# Editing an antibody Fv against a bacterial CSD domain-containing protein

The target, a bacterial CSD domain-containing protein: MRENGTIKFFNHDRGFGFITPENGSKDVFVHITAFEQAGIGTPVEGAKISFVAEDDRRGRGKQAAQLELL

The starting Fv, numbered sequentially along each chain: VH: QVQLQQSGPRLVRPSQTLSLTCAISGDSVSSGYVGWSWIRQSPSRGLEWLGRTSYSSKFYNDYAVSVKSRITVNPDTSRNQFTLQLNSVTPEDTALYYCARLQSEDRYGPEYVGYWGQGTLVTVSS VL: QSALTQPASVSGSPGQSITISCTGTSSAAGRLLGPSWYQQHPDKAPKVLLYEASKRPSGVSSRFSGSKSGNTASLTISGLQAEDQADYHCSSDRGKYGLVFGGGTKLTVL

Predicted complex (target, then binder):
Amino acid sequence: MRENGTIKFFNHDRGFGFITPENGSKDVFVHITAFEQAGIGTPVEGAKISFVAEDDRRGRGKQAAQLELL
Amino acid sequence: QVQLQQSGPRLVRPSQTLSLTCAISGDSVSSGYVGWSWIRQSPSRGLEWLGRTSYSSKFYNDYAVSVKSRITVNPDTSRNQFTLQLNSVTPEDTALYYCARLQSEDRYGPEYVGYWGQGTLVTVSS
Amino acid sequence: QSALTQPASVSGSPGQSITISCTGTSSAAGRLLGPSWYQQHPDKAPKVLLYEASKRPSGVSSRFSGSKSGNTASLTISGLQAEDQADYHCSSDRGKYGLVFGGGTKLTVL
């Protein structure tokens, strides 16, 4: 299911950040490789973005994938 | 102390399946926040990560694009080990194979290889 | 053709300091993320020296230090000793896409 949100914070040295969903649910982890895979460039805090939440394979909960800038 | 002990055949014929086993002591294959991986080394390609199995409520696998169609990494909780299966091998798969424990300083941090097995040189030849 | 470029070889004399570089590419697969360094003696498995550019695991000598600037990581070995003669590999984390490694650097201690 596709969701909209805002990039809350991104640590470029460690390659991860969080997206705050518009629907008020908990922040969703996002890895730099999701941005690379989507071809949308460097993550910018405050940018509006849509995504699909998928399982994080290191037990960190859900992570954002299939990113699209809004 | 975490230790990784490898076993498996050292000679495999072309088109057959390369199979290796990595036994874990001092940790569990179902430990969270680690990746149980296979890495190989050859003169032509250097070190090359092949794939991993990792536990988060269930086991997940991630594989390198270069081998994704041929590789399986299987955990075995009863024996506390994990295996590599690489199908349809060619002489280009000749390499020194390592099992490895990938880890990170914290939950979200980048991974590095904390522990390596002793290595198994596998020759693919007719 | 590794995604990370290292010099093929470096050399130094006992007591000197040497630096080994590891440069990623502009492509997504070559971006340096949390670079780590491994020492490998002949016929031995690699051993981690540094992770996240500069962090040293317990038991690793303080003679090994590291830094990252832009898309280049550096490993510095101070007070060079004969046992430092080995191959040195850098790596970068790519999340669910695994690790990528540099081509390796052979250090000769003369």

Every structure and binding verdict here comes from prediction, not measurement.

## Heavy-chain Arg107Gln

Arg107 in CDR-H3 lies against target Arg60. Does Arg107Gln compromise predicted binding relative to the starting template?

No, it's an improvement, and this mutant becomes the template. Gln107 keeps that contact and adds backbone hydrogen bonds to target Arg58 and Arg60. Removing a positive charge among arginines probably eases repulsion.

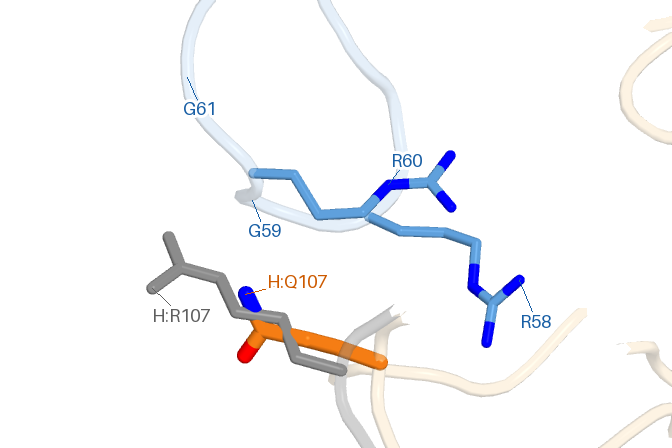
Heavy-chain Arg107Gln beside target Arg58 and Arg60, with the old side chain gray, the new one orange and target residues blue. Each close-up shows one of several predicted models, with close polar atoms joined by dashes; the description keeps to bonds found in a majority of the models.

## Light-chain Gly95Ser and Lys96Arg

In CDR-L3, Gly95 grazes target His31, Thr33 and Arg57, while Lys96 pairs with target Glu54. Are these edits good or bad for predicted binding?

Bad, so the template stays. Ser95 rests on target His31 and Arg96 keeps the salt bridge. The cost may be indirect, since heavy-chain Lys58 loses its bridge to target Asp55.

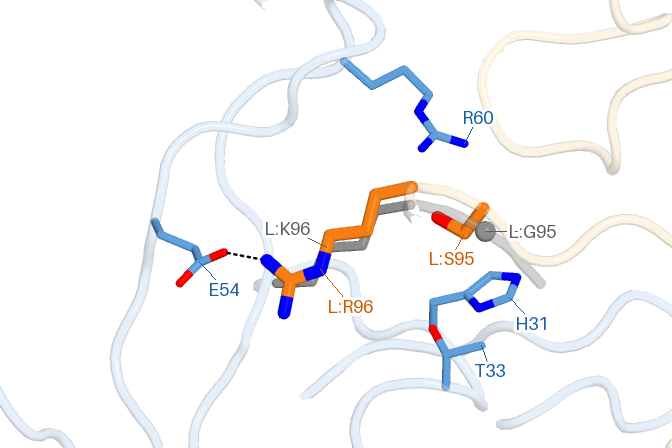
Light-chain Gly95Ser and Lys96Arg with target His31, Thr33 and Glu54.

## Heavy-chain Asp106Glu and light-chain Gly95Ser

Asp106 in CDR-H3 forms a salt bridge with target Arg14 and a backbone hydrogen bond with Arg58; Gly95 makes only glancing contacts. What do the edits do to predicted affinity?

They lower it sharply. Glu106 keeps the bridge but loses the backbone bond, and Ser95 again meets target His31. The longer acid may displace its loop, though neither edit is tested alone.

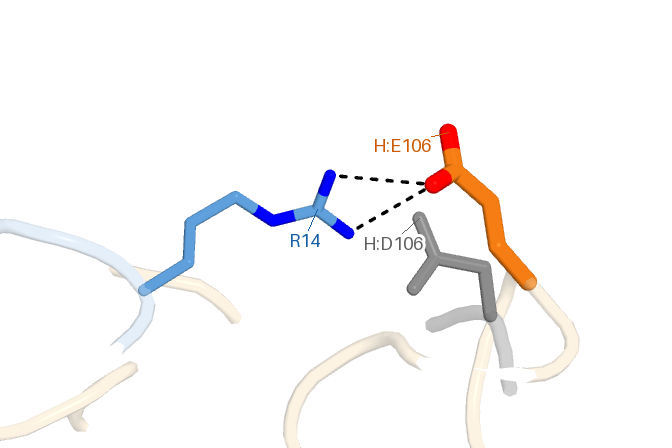
Heavy-chain Asp106Glu with target Arg14.

## Light-chain Pro57Ala

Pro57 in CDR-L2 has no lasting contact with the target. Is this mutant predicted to bind more strongly than the template, or more weakly?

Neither; it is about equivalent and is not kept. Ala57 also stays clear of the target, which probably explains the tolerance.

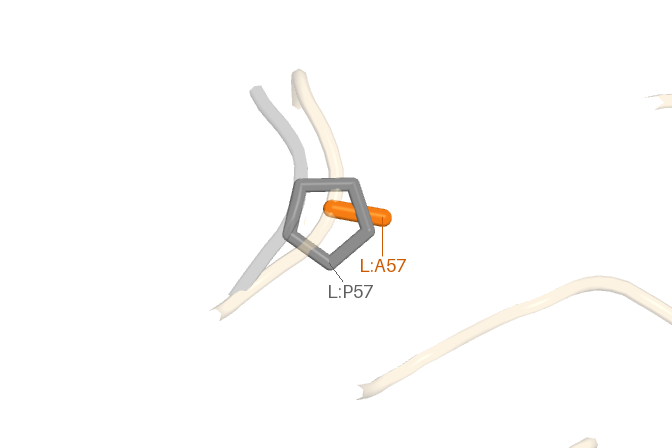
Light-chain Pro57Ala, with no target residue near enough to draw.

## Heavy-chain Tyr60Phe and light-chain Asp93Thr

Tyr60 in CDR-H2 rests on target Asp55 and Arg57, and Asp93 in CDR-L3 brushes target His31. Do these edits damage modelled binding?

They do; it suffers. Phe60 keeps the packing without the hydroxyl, while Thr93 makes no lasting contact. Light-chain Leu33 slips from target Arg14 and Gly15 to Ile32, which may contribute.

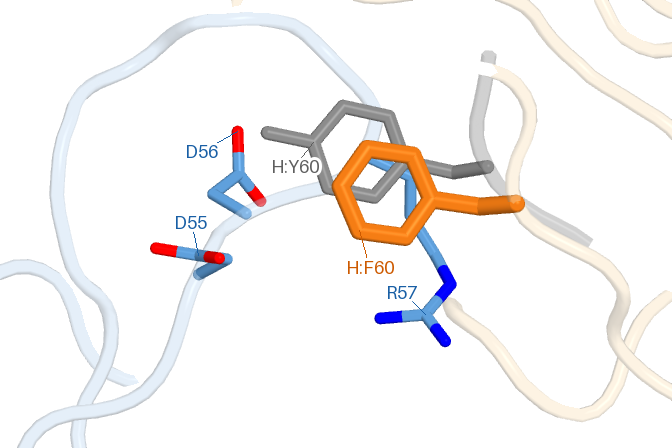
Heavy-chain Tyr60Phe with target Asp55, Asp56 and Arg57.

## Heavy-chain Gln107Trp and Gly109Gln

Both template residues make backbone hydrogen bonds to target Arg58, and Gln107 also holds target Arg60. Would the edits be a gain or a loss for predicted binding?

A loss. Trp107 spreads over target Phe18, Phe29, Arg58 and Gly59, but Gln109 hardly reaches the target. The added aromatic packing apparently cannot replace the lost backbone bonds.

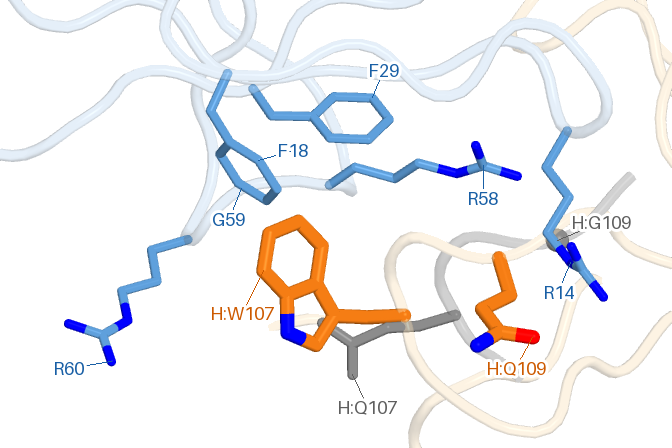
Heavy-chain Gln107Trp and Gly109Gln with target Phe18, Phe29 and Arg58.

## Heavy-chain Tyr108Phe and Gly109Trp

Tyr108 covers target Phe16, Phe18, Phe29 and Arg60, beside Gly109's bond to target Arg58. Do the edits compromise predicted binding relative to the template?

Yes, severely. Phe108 retains only target Phe16 and Phe29. Trp109 presses on target Phe29, His31 and Arg58, and its backbone bond switches to Arg14. Bulk here may pull the neighbouring ring out of place, though the missing hydroxyl could also matter.

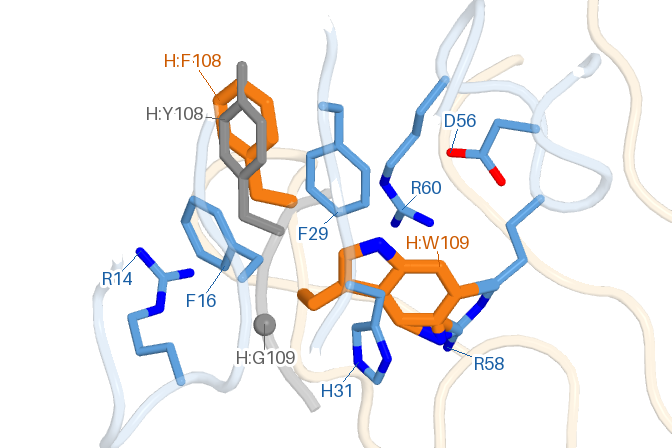
Heavy-chain Tyr108Phe and Gly109Trp with target Arg14, Phe16, Phe29 and His31.

## Heavy-chain Gly109Leu and Pro110Leu, light-chain Leu33Tyr and Asp93Arg

Gly109 bonds to target Arg58, Pro110 and CDR-L1's Leu33 lean on target Arg14, and Asp93 skims target His31. Good or bad for computed binding?

Very bad. The Fv shifts: Leu109 meets target Phe16, Phe29 and His31, while Leu110 loses contact. Tyr33 adds target Ile32, and Arg93 hydrogen-bonds to target Arg14 and His31. Together, the larger side chains probably cannot fit the original arrangement.

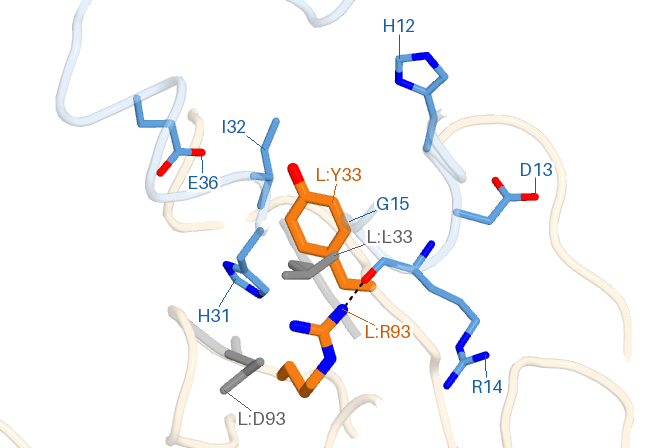
Light-chain Leu33Tyr and Asp93Arg with target Arg14, Gly15, His31 and Ile32.

## Light-chain Ala29Val and Lys96Tyr

Ala29 in CDR-L1 just reaches target Glu36, and Lys96 pairs with target Glu54. What happens to expected affinity?

It falls steeply. Val29 has no stable contact, and Tyr96 trades the salt bridge for packing against target Gln37 and a backbone bond to Arg57. Losing the positive charge may hurt, as may heavy-chain contacts lost along target Asp55 to Arg58.

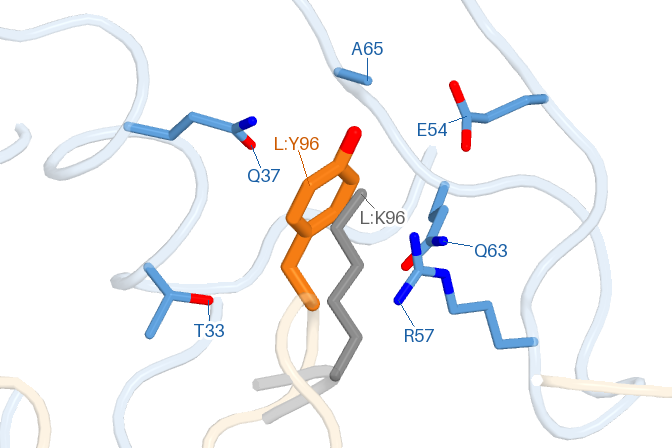
Light-chain Lys96Tyr with target Gln37, Glu54 and Arg57.

## Heavy-chain Tyr33Gly and Phe59Trp, light-chain Ala28Asp and Gly95Ser

Tyr33 in CDR-H1 lies against target Arg58, while Phe59 in CDR-H2 makes no lasting contact. Ala28 grazes target Glu36, and Gly95 target His31. Is this mutant a stronger or weaker predicted binder?

A stronger one, and it becomes the template. Ser95 settles against target His31, Gly33 and Trp59 stay off the target, and Asp28 remains marginal. The contacts do not explain the gain, and Gly95Ser also appears in losing mutants.

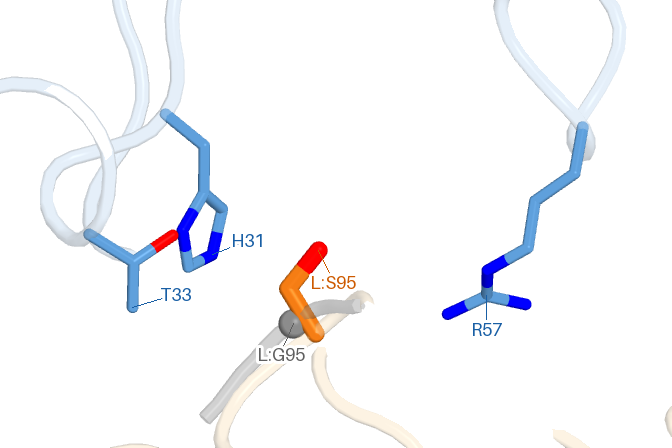
Light-chain Gly95Ser with target His31, Thr33 and Arg57.

## Light-chain Lys96Arg and Gly98Thr

Lys96 still pairs with target Glu54, and nearby Gly98 has no regular partner on the target. Do these edits damage predicted binding?

They don't; it improves, and both join the template. Arg96 now lies across target Phe29 and His31, with a salt bridge to Asp56 and a backbone bond to Arg58, despite their like charges. Arginine's flat, charged tip plausibly suits this mix of rings and acid. Thr98 has no lasting contact, but Lys96Arg lost earlier alongside Gly95Ser, so Thr98 or the other inherited edits may enable this placement.

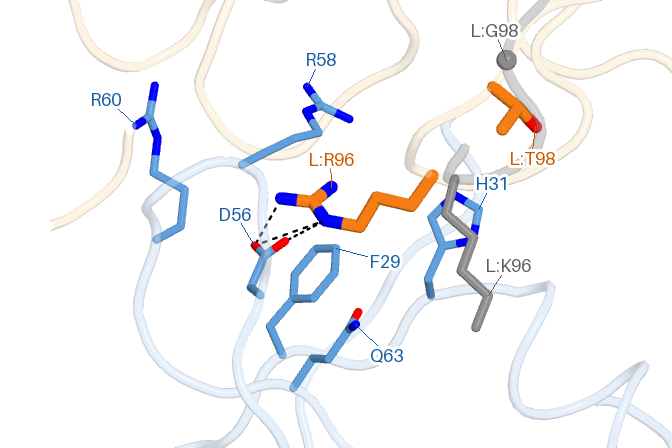
Light-chain Lys96Arg and Gly98Thr with target Phe29, His31, Asp56 and Arg58, the old binder overlaid on the new pose.

## Heavy-chain Asp106Gln and Gln107Asp, light-chain Arg31Leu and Ser95Met

Asp106 pairs with target Arg14, and CDR-L1's Arg31 with target Glu36. Gln107 rests on target Arg60, while Ser95 now only brushes target His31 and Thr33. Would the edits be a gain or a loss for modelled binding?

A large loss. Asp107 gains a salt bridge to target Arg60 and Met95 meets target Thr33, but Gln106 merely hydrogen-bonds to target Arg14, and Leu31 leaves target Glu36. Breaking the established charge pairs probably outweighs the additions.

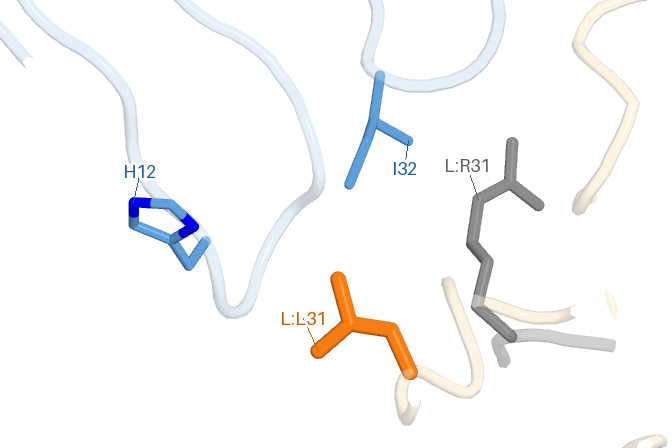
Light-chain Arg31Leu with target His12 and Ile32, the old binder overlaid on the new pose.

## Heavy-chain Asp106Leu and Gly109Asp, light-chain Leu33Asp and Tyr97Gln

Asp106 and Leu33 hold target Arg14, and Gly109 bonds to target Arg58. Tyr97 in CDR-L3 hydrogen-bonds to target Asp56, Arg57 and Gln63 and lies along Arg57 and Arg58. Do the edits compromise predicted binding?

Yes, greatly. The Fv shifts, Leu106 disengages, Asp109 pairs with target Arg14, and Asp33 bonds to target His31. Gln97 keeps polar links but loses target Asp56. Heavy-chain Tyr108 also leaves target Phe16, so lost packing may share the blame.

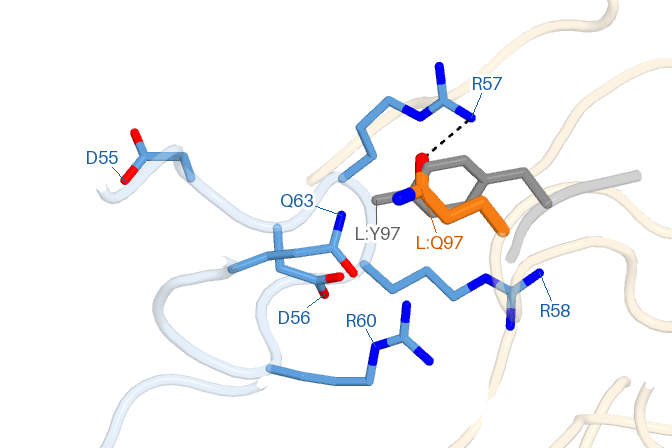
Light-chain Tyr97Gln with target Asp56, Arg57, Arg58 and Gln63.

## Heavy-chain Ser54Asn and Glu111Phe, light-chain Glu52Asp and Tyr97His

Ser54 in CDR-H2 skims target Arg57. Glu111 in CDR-H3 pairs with target Arg58, Glu52 in CDR-L2 pairs with target Arg14, and Tyr97 holds its hydrogen-bond network. What do the edits do to computed affinity?

They lower it substantially. Asn54 bonds to target Arg58's backbone and Asp52 keeps its bridge, while Phe111 and His97 turn toward target Arg60. Losing Glu111's salt bridge and Tyr97's network is a plausible cause.

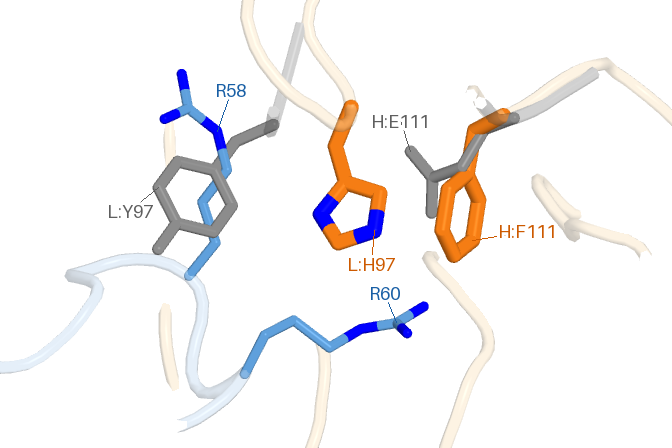
Light-chain Tyr97His and heavy-chain Glu111Phe with target Arg58 and Arg60, the old binder overlaid on the new pose.

## Heavy-chain Tyr108Glu, light-chain Glu52Tyr, Ser95Thr and Arg96Tyr

Tyr108 covers the target's phenylalanines, Glu52 pairs with target Arg14, Arg96 pairs with target Asp56, and Ser95 is marginal. Is the mutant predicted to bind more strongly or more weakly?

Far more weakly. Glu108 puts a charge against the same nonpolar rings, which is probably costly. Tyr52 and Tyr96 keep packing but forfeit their salt bridges, and Thr95 changes little. No single edit can be blamed.

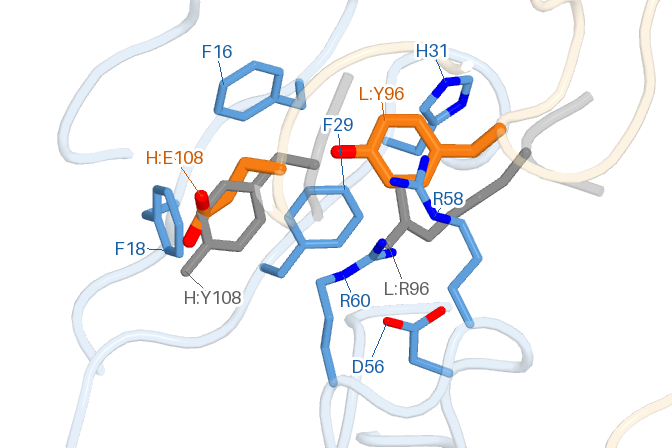
Light-chain Arg96Tyr and heavy-chain Tyr108Glu with target Phe16, Phe18, Phe29 and Asp56.

## What the predictions favor

The best design combines heavy-chain Tyr33Gly, Phe59Trp and Arg107Gln with light-chain Ala28Asp, Gly95Ser, Lys96Arg and Gly98Thr. It is predicted to bind far better than the start, with a confidently modelled interface.

Its sequence: VH: QVQLQQSGPRLVRPSQTLSLTCAISGDSVSSGGVGWSWIRQSPSRGLEWLGRTSYSSKWYNDYAVSVKSRITVNPDTSRNQFTLQLNSVTPEDTALYYCARLQSEDQYGPEYVGYWGQGTLVTVSS VL: QSALTQPASVSGSPGQSITISCTGTSSDAGRLLGPSWYQQHPDKAPKVLLYEASKRPSGVSSRFSGSKSGNTASLTISGLQAEDQADYHCSSDRSRYTLVFGGGTKLTVL

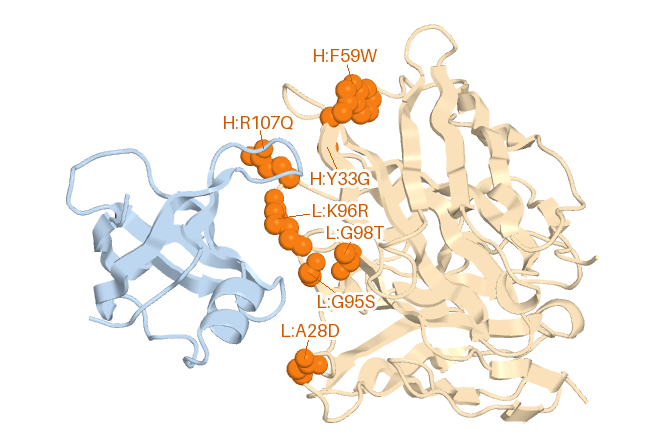
The final complex, with the target pale blue, the binder pale orange and side chains that differ from the start as orange spheres.

The predictions favor an aromatic centre ringed by complementary charges. Heavy-chain Tyr108 covers target Phe16, Phe18 and Phe29, flanked in its loop by neutral Gln107 and compact Gly109. Acids at heavy-chain 106 and light-chain 52 meet target Arg14, and those at heavy-chain 62 and 111 meet target Arg57 and Arg58. Light-chain Arg31 and Arg96 answer target Glu36 and Asp56, light-chain Leu33 supplies nonpolar packing, and light-chain Tyr97 ties down the target's Asp56 to Arg58 loop.

They disfavor arginine at heavy-chain 107, charge on the phenylalanine patch, replacing heavy-chain Gly109, tyrosine at light-chain 96, and trading salt bridges for bulk. Only the first of these rests on an isolated edit; the others are inferred from combinations.